# Nanobody design against a ribonuclease P protein component

The target is the ribonuclease P protein component from Candidatus Aquiluna sp. UB-MaderosW2red.

Target sequence: MLSRGFRLTGGDEIREVVKLGLRTSNQHLTLHYMISEQPKFAIVVSRAVGGAVQRNLLKRRARSAIFEIMSVQPVGLNAVLRLRPGSAKASYAEFLTSISALIKKATQ

Starting nanobody, numbered sequentially along the chain: QVQLVESGGGLVQPGGRLRLSCAASGFTFSSYNMQWYRQSPGTERELVAAILYDGRRTDYGDSVKGRFTISRDNAKTTVYLEMNSLKPEDTATYYCSAVKGSTRYWGRGTQVTVSS

Predicted structure:
């Protein structure tokens, strides 16, 4: 990930974005978000996706995708990516496109 | 000590216009992002509009895009919500909120009712 400042790490901050933020979805994830000064992201994977190994793999893929997207065009959002079970079946390229599309919608 | 006071609500016919104001005091307004939320009875509060501390970026809920405009005047410590083309589904209590990091303040709300 970029610096540690790009992670949304407080439990209260994560709950606030989920409860009070805007949301947009596709087949792979729901993005909860609000505009902010700097990019901060958290990834949530429900236990319905699979076991701990699979969930951690998806988290690492999501963080890698966010890093790639923010490296090209950083954008200020407090965001929570809630990964849906369908994301476990996606290739990395499909996953990256899917995250990028939702972030583009959140920043247009 | 901290106060956010909304005003400008009222009863208006469909297609009408209202302008809400939120006057802030007791904190450094220019360092806080400002937001408008709304809530109808039996529903959860929803984000309507947001504006960054410096006014450079705004964002809107899908149901109000193109109809509502958020703005701020840091010299007057006031945030505004211009509401055009009002619909019955816009009927709600509208709340002003100020946020910086994990610190958040709420106003008491102003009622907007859109009815023929």
């Amino acid at each position: 990930m970029l610096s540690r400042g790009f992670r949304l790490t407080g439990g209260d901050e994560i709950r606030e974005v989920v409860k009070l933020g805007l949301r947009t979805s596709n087949q792979h994830l729901t993005l909860h978000y609000m505009i902010s000064e700097q990019p901060k992201f958290a990834i949530v994977v429900s236990r319905a996706v699979g076991g701990a190994v699979q969930r951690n793999l998806l988290k690492r893929r999501a963080r890698s995708a966010i890093f790639e997207i923010m490296s090209v065009q950083p954008v200020g959002l407090n965001a929570v990516l809630r990964l849906r079970p369908g994301s476990a079946k996606a290739s990395y390229a499909e996953f990256l496109t899917s995250i990028s599309a939702l972030i583009k919608k959140a920043t247009q | 000590q901290v106060q956010l006071v909304e005003s400008g609500g009222g009863l208006v016919q469909p297609g009408g216009r209202l302008r809400l104001s939120c006057a802030a005091s007791g904190f450094t307004f220019s360092s806080y992002n400002m937001q408008w939320y709304r809530q109808s009875p039996g529903t959860e509060r929803e984000l309507v509009a947001a504006i960054l501390y410096d006014g450079r970026r705004t964002d809107y809920g899908d149901s109000v895009k193109g109809r509502f405009t958020i703005s701020r005047d840091n010299a007057k410590t006031t945030v505004y919500l211009e509401m055009n083309s009002l619909k019955p589904e816009d009927t709600a209590t509208y709340y002003c909120s100020a946020v910086k990091g994990s610190t958040r303040y709420w106003g008491r709300g102003t009622q907007v009712t859109v009815s023929s």

Nothing here rests on measurement: every structure and every effect on binding is a prediction.

## CDR2 at target Ile35 and CDR3 at target Glu16

The first template is the starting nanobody. With the replacement Leu52Ala in its CDR2, predicted binding suffers badly. Leu52 lies against target Ile35 and Ser36, whereas the alanine candidate has no reliably modelled position on the target. A methyl group probably falls short of the nonpolar surface that leucine covers.

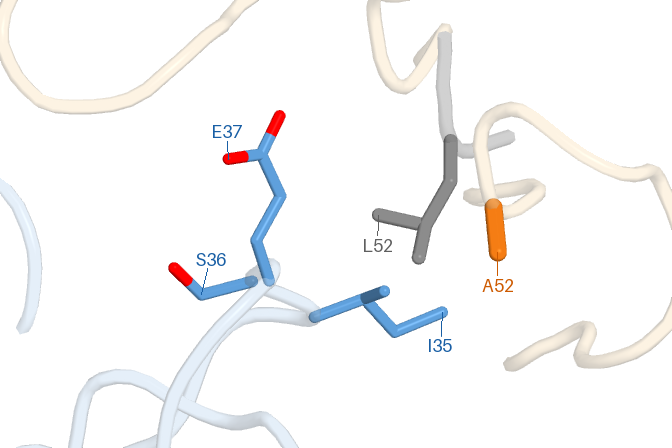
Leu52Ala near target Ile35, Ser36 and Glu37, with the old side chain in gray, the new one in orange and target residues in blue. Here and below, any dashes link polar atoms that lie close in one sampled model; only those that persist from model to model count as bonds in the text.

Against the target, Arg104Lys in CDR3 makes for a much worse binder in the prediction. Arg104 forms a salt bridge with target Glu16 and rests against both Glu16 and Leu20. Lysine keeps the positive charge, yet the complex becomes uncertain. This suggests that the site also depends on arginine's reach and its broad, flat guanidinium group.

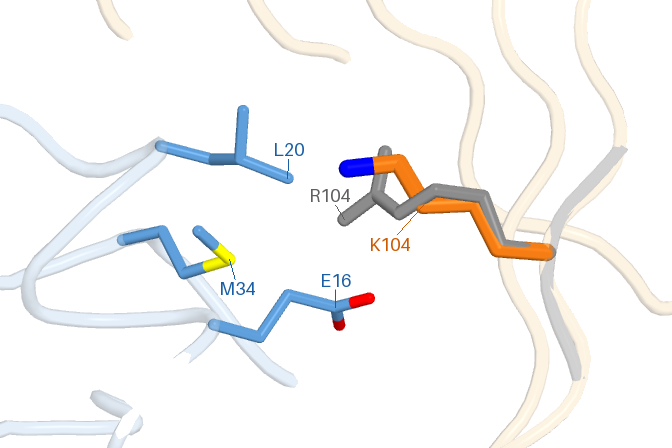
Arg104Lys, laid onto the earlier design's pose, near target Glu16, Leu20 and Met34.

After Arg57Ile in CDR2, the binder is expected to hold the target far more loosely than the template does. Arg57 leans on target Ile35 and hydrogen bonds to the backbone of target Ser36 and Gly76. An isoleucine side chain cannot make those bonds, which may be why no convincing binding arrangement emerges.

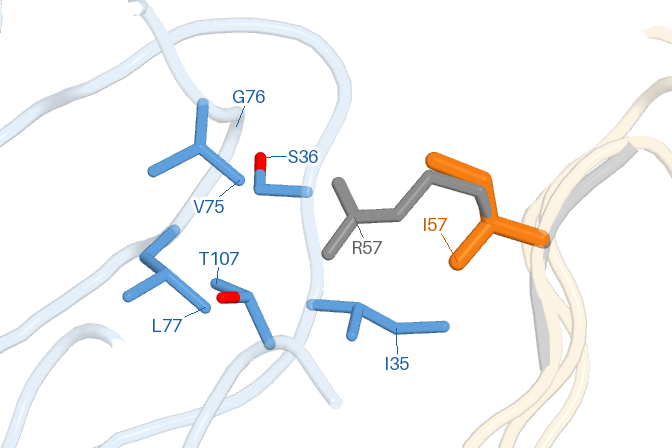
Arg57Ile, laid onto the earlier design's pose, near target Ile35, Ser36 and Gly76.

Candidate Arg104Gly behaves as a severely compromised binder when modelled, and its placement is unreliable. Glycine has no side chain to pair with target Glu16 or cover target Leu20. Taken with the lysine result, this implies that both the charge and the shape of arginine are useful here. The starting nanobody is still the template.

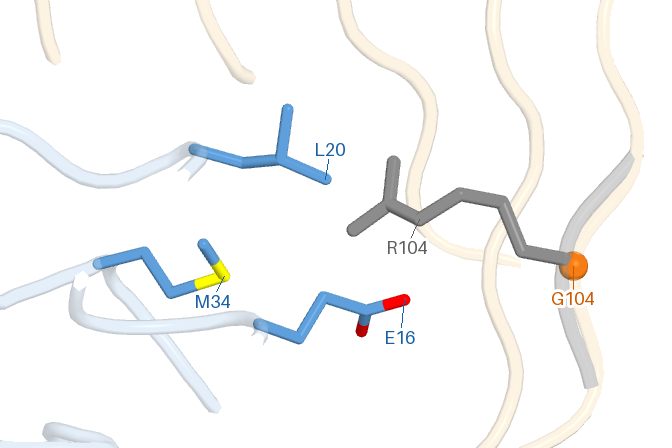
Arg104Gly, laid onto the earlier design's pose, near target Glu16, Leu20 and Met34.

## CDR1 and CDR2 around target Ile35 and Glu37

Predicted affinity for the Tyr53Glu candidate goes up. Tyr53, in CDR2, rests against Glu37 in a target loop. The new glutamate touches the same residue and brings a negative charge close to another, which is normally unfavorable, so the contacts do not explain the gain. Shedding the bulky ring may matter more than the repulsion. Tyr53Glu is carried into the template.

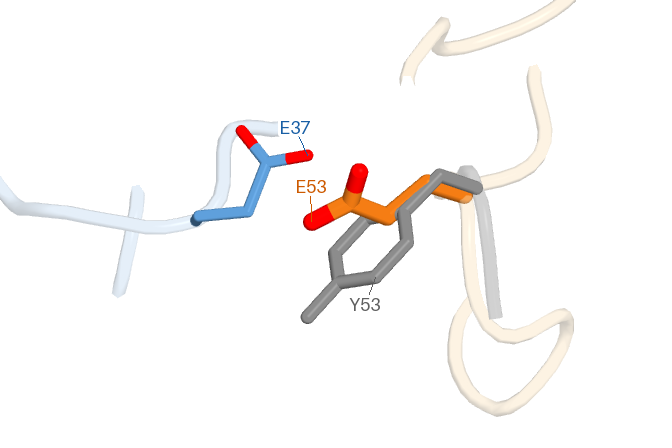
Tyr53Glu beside target Glu37.

With Asp59Trp in CDR2, computed binding suffers heavily. Asp59 sits against target Ile35, and the tryptophan candidate finds no dependable way to dock. Although isoleucine is a plausible partner for an aromatic ring, this position seems to need something smaller or more polar.

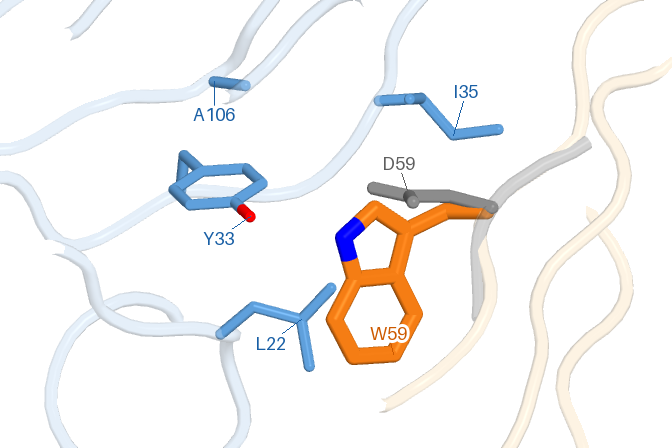
Asp59Trp, laid onto the earlier design's pose, near target Leu22, Tyr33, Ile35 and Ala106.

Arg57Ile, now on the template that carries Glu53, makes for a far worse predicted binder. As before, the complex is poorly defined without the arginine that reaches the backbone of target Ser36 and Gly76. The gain at position 53 apparently does not make up for those hydrogen bonds.

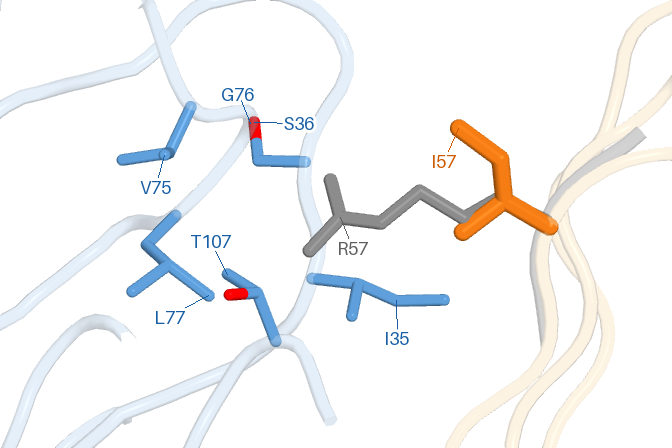
Arg57Ile near target Ile35, Ser36 and Gly76.

After Asn33Phe in CDR1, the modelled grip on the target is much looser than the template's. The binder's Asn33 only grazes target Ile35 and Glu37, yet phenylalanine leaves the nanobody without a credible placement. Such light contact says little about the cause. The ring may be too large for the space, or a poor neighbor for the target's carboxylate.

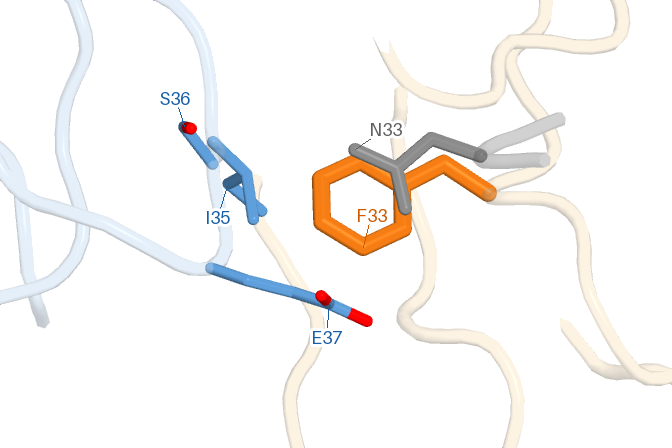
Asn33Phe near target Ile35, Ser36 and Glu37.

In the prediction, candidate Leu52Glu behaves as a badly compromised binder, with no settled position on the target. The replacement puts a carboxylate where leucine meets target Ile35 and Ser36. Burying a charge against a hydrocarbon side chain is costly, and the result fits the idea that this position needs a well-fitting nonpolar group.

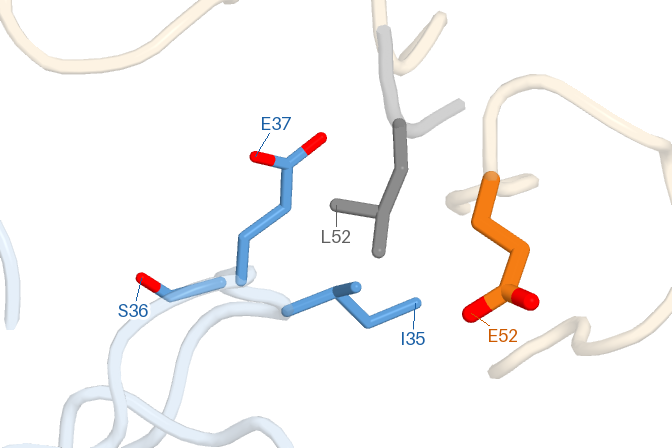
Leu52Glu near target Ile35, Ser36 and Glu37.

## CDR3 near target Glu13 and CDR2 along the target strands

Predicted affinity for the Ser102Phe candidate goes down. Ser102, in CDR3, makes only faint contact with Glu13 on a target helix, while phenylalanine presses against it. The added contact is probably a poor match, since the ring offers the carboxylate neither a positive charge nor a conventional hydrogen bond.

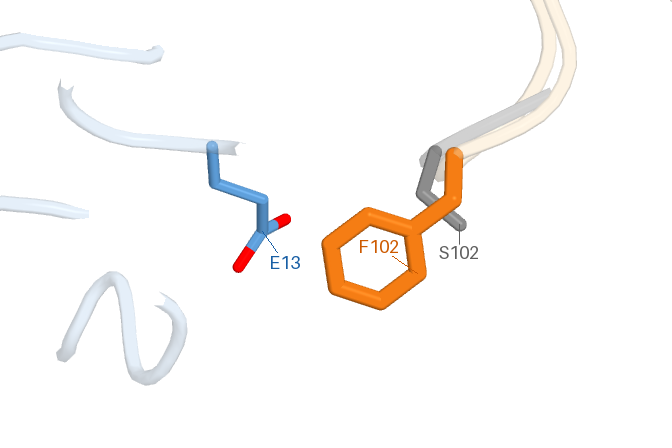
Ser102Phe beside target Glu13.

With Leu52Phe, predicted binding suffers greatly. Phenylalanine is hydrophobic like leucine, but the contact with target Ile35 and Ser36 gives way to an uncertain complex. Being nonpolar is evidently not enough, and a rigid, flat ring may not fit where the branched leucine does.

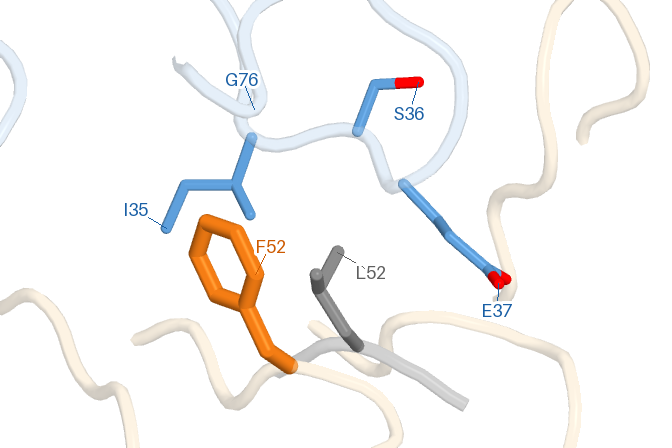
Leu52Phe near target Ile35, Ser36, Glu37 and Gly76.

Against the target, Asp59Met is computed to make a much worse binder. Where aspartate touches only target Ile35, methionine spreads across target Leu22, Tyr33, Met34 and Ile35. This looks like good hydrophobic packing, so the contacts alone do not account for the loss. Since tryptophan also fares poorly, aspartate's short length or its charge may be what counts.

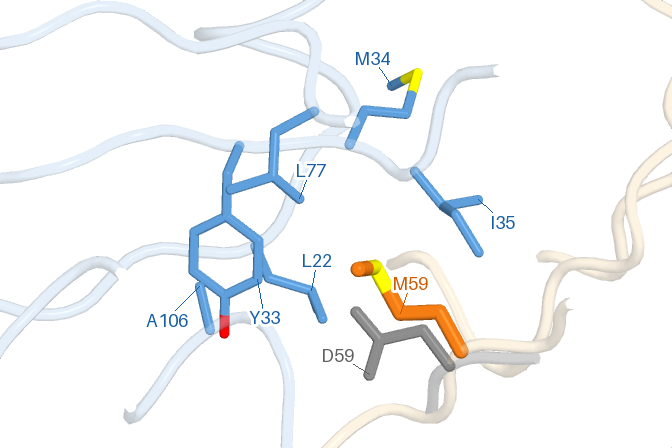
Asp59Met among target Leu22, Tyr33, Met34 and Ile35.

After Gly101Phe in CDR3, the binder is predicted to hold on far more loosely than the template does. Gly101 just brushes target Glu13, and the phenylalanine candidate cannot be placed with confidence. Glycine permits backbone angles that other residues resist, so the replacement may distort the loop as well as put a ring near an acidic residue.

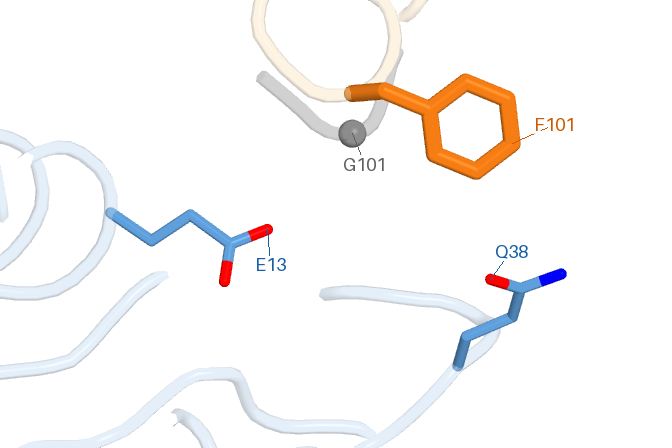
Gly101Phe near target Glu13 and Gln38.

Candidate Leu52Tyr is modelled as a heavily compromised binder. No trustworthy arrangement replaces leucine's fit against target Ile35 and Ser36. Smaller, charged and aromatic side chains have now all fared badly here, which points to a need for leucine's particular size and aliphatic shape.

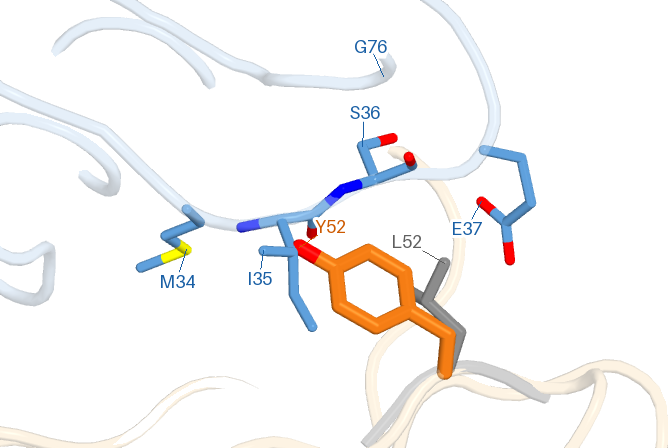
Leu52Tyr, laid onto the earlier design's pose, near target Ile35, Ser36, Glu37 and Gly76.

Predicted affinity for the Arg57Glu candidate goes down sharply, and its position on the target is unresolved. Arginine can donate hydrogen bonds to backbone carbonyls, the likely basis of its hold on target Ser36 and Gly76. Glutamate is polar but, like isoleucine, is shorter and lacks side-chain donors. The template still differs from the start only by Tyr53Glu.

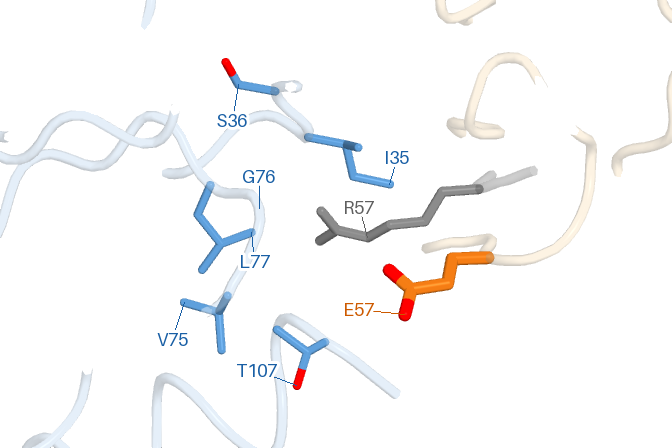
Arg57Glu near target Ile35, Ser36 and Gly76.

## The acidic sites at target Glu37 and Glu16

With Glu53Ser, predicted binding improves. The template's Glu53 holds a like charge next to target Glu37, whereas serine forms a hydrogen bond with that residue. Trading repulsion for a compatible polar contact is the likely benefit, and the progression from tyrosine to glutamate to serine also fits a preference for less bulk. Ser53 is carried into the template.

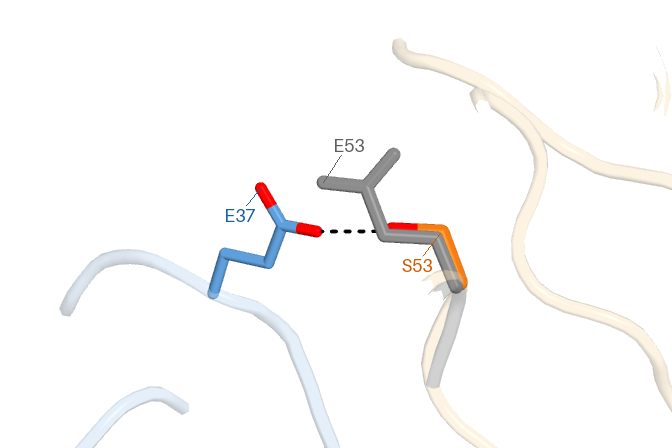
Glu53Ser beside target Glu37.

Against the target, Val99Lys in CDR3 makes for a better predicted binder. Val99 has no consistent contact with the target, but lysine reaches target Glu16, lies against it and forms a salt bridge. The binder's Arg104 stops packing against Glu16 while keeping its own salt bridge to it. The added charge pairing probably outweighs that lost packing, and Lys99 is kept.

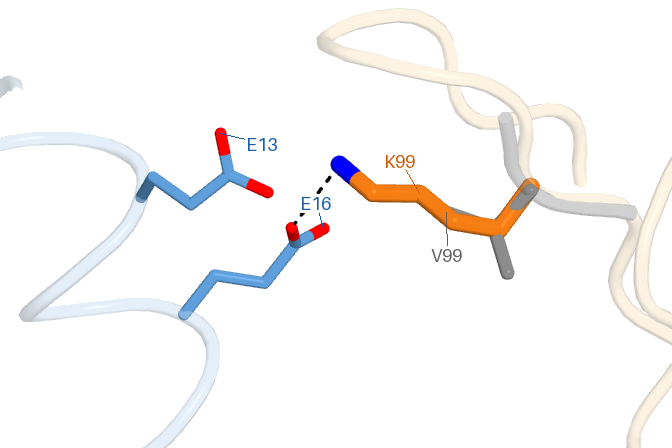
Val99Lys near target Glu13 and Glu16.

## The whole interface

The best design overall carries Tyr53Ser, reached by way of glutamate, and Val99Lys. It is predicted to bind far better than the starting nanobody, and its interface is modelled with confidence.

Final sequence: QVQLVESGGGLVQPGGRLRLSCAASGFTFSSYNMQWYRQSPGTERELVAAILSDGRRTDYGDSVKGRFTISRDNAKTTVYLEMNSLKPEDTATYYCSAKKGSTRYWGRGTQVTVSS

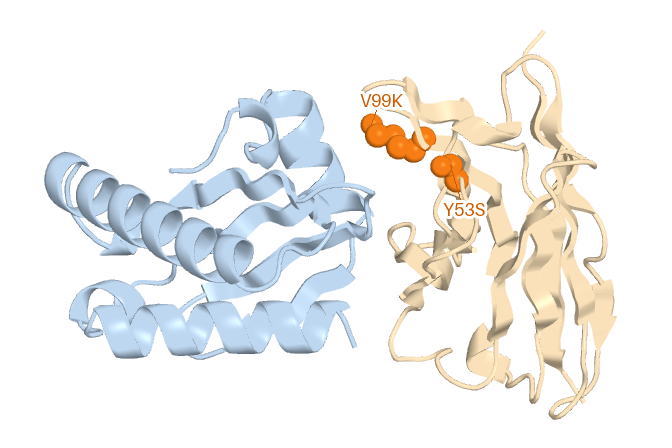
The final complex, with the target in pale blue, the binder in pale orange and the side chains that differ from the start as orange spheres.

## What the predictions favor

Around target Ile35, the predictions favor keeping the original CDR2 side chains. Binder position 52 needs a medium-sized aliphatic group, and none of the alternatives tried matches leucine. Position 57 needs a long hydrogen-bond donor, here arginine, to reach the backbone of target Ser36 and Gly76. Position 59 does better with its short aspartate than with larger hydrophobic residues. The binder's Ala50 also touches Ile35 but is untested.

At the target's acidic sites, the predictions favor complementary polar groups. Target Glu37 suits small hydrogen-bonding partners, supplied in the final design by the binder's Ser53 and Asn33. Target Glu16 suits positive charge, supplied by Lys99 and Arg104. Lysine is no substitute at position 104, where arginine also covers target Leu20.

The nanobody framework completes the modelled interface. Its Tyr37 and Trp106 lie against target Leu20, Tyr37 also hydrogen bonds to that residue's backbone, and its Leu47 meets target Leu22. These positions are untested, so their contacts are the only evidence for keeping them.

The predictions argue against aromatic bulk at binder positions 33, 52, 59, 101 and 102, and against glutamate at 52 or 57. They also warn against judging a replacement by how much of the target it touches: Met59 and Phe102 both add contact while lowering predicted affinity.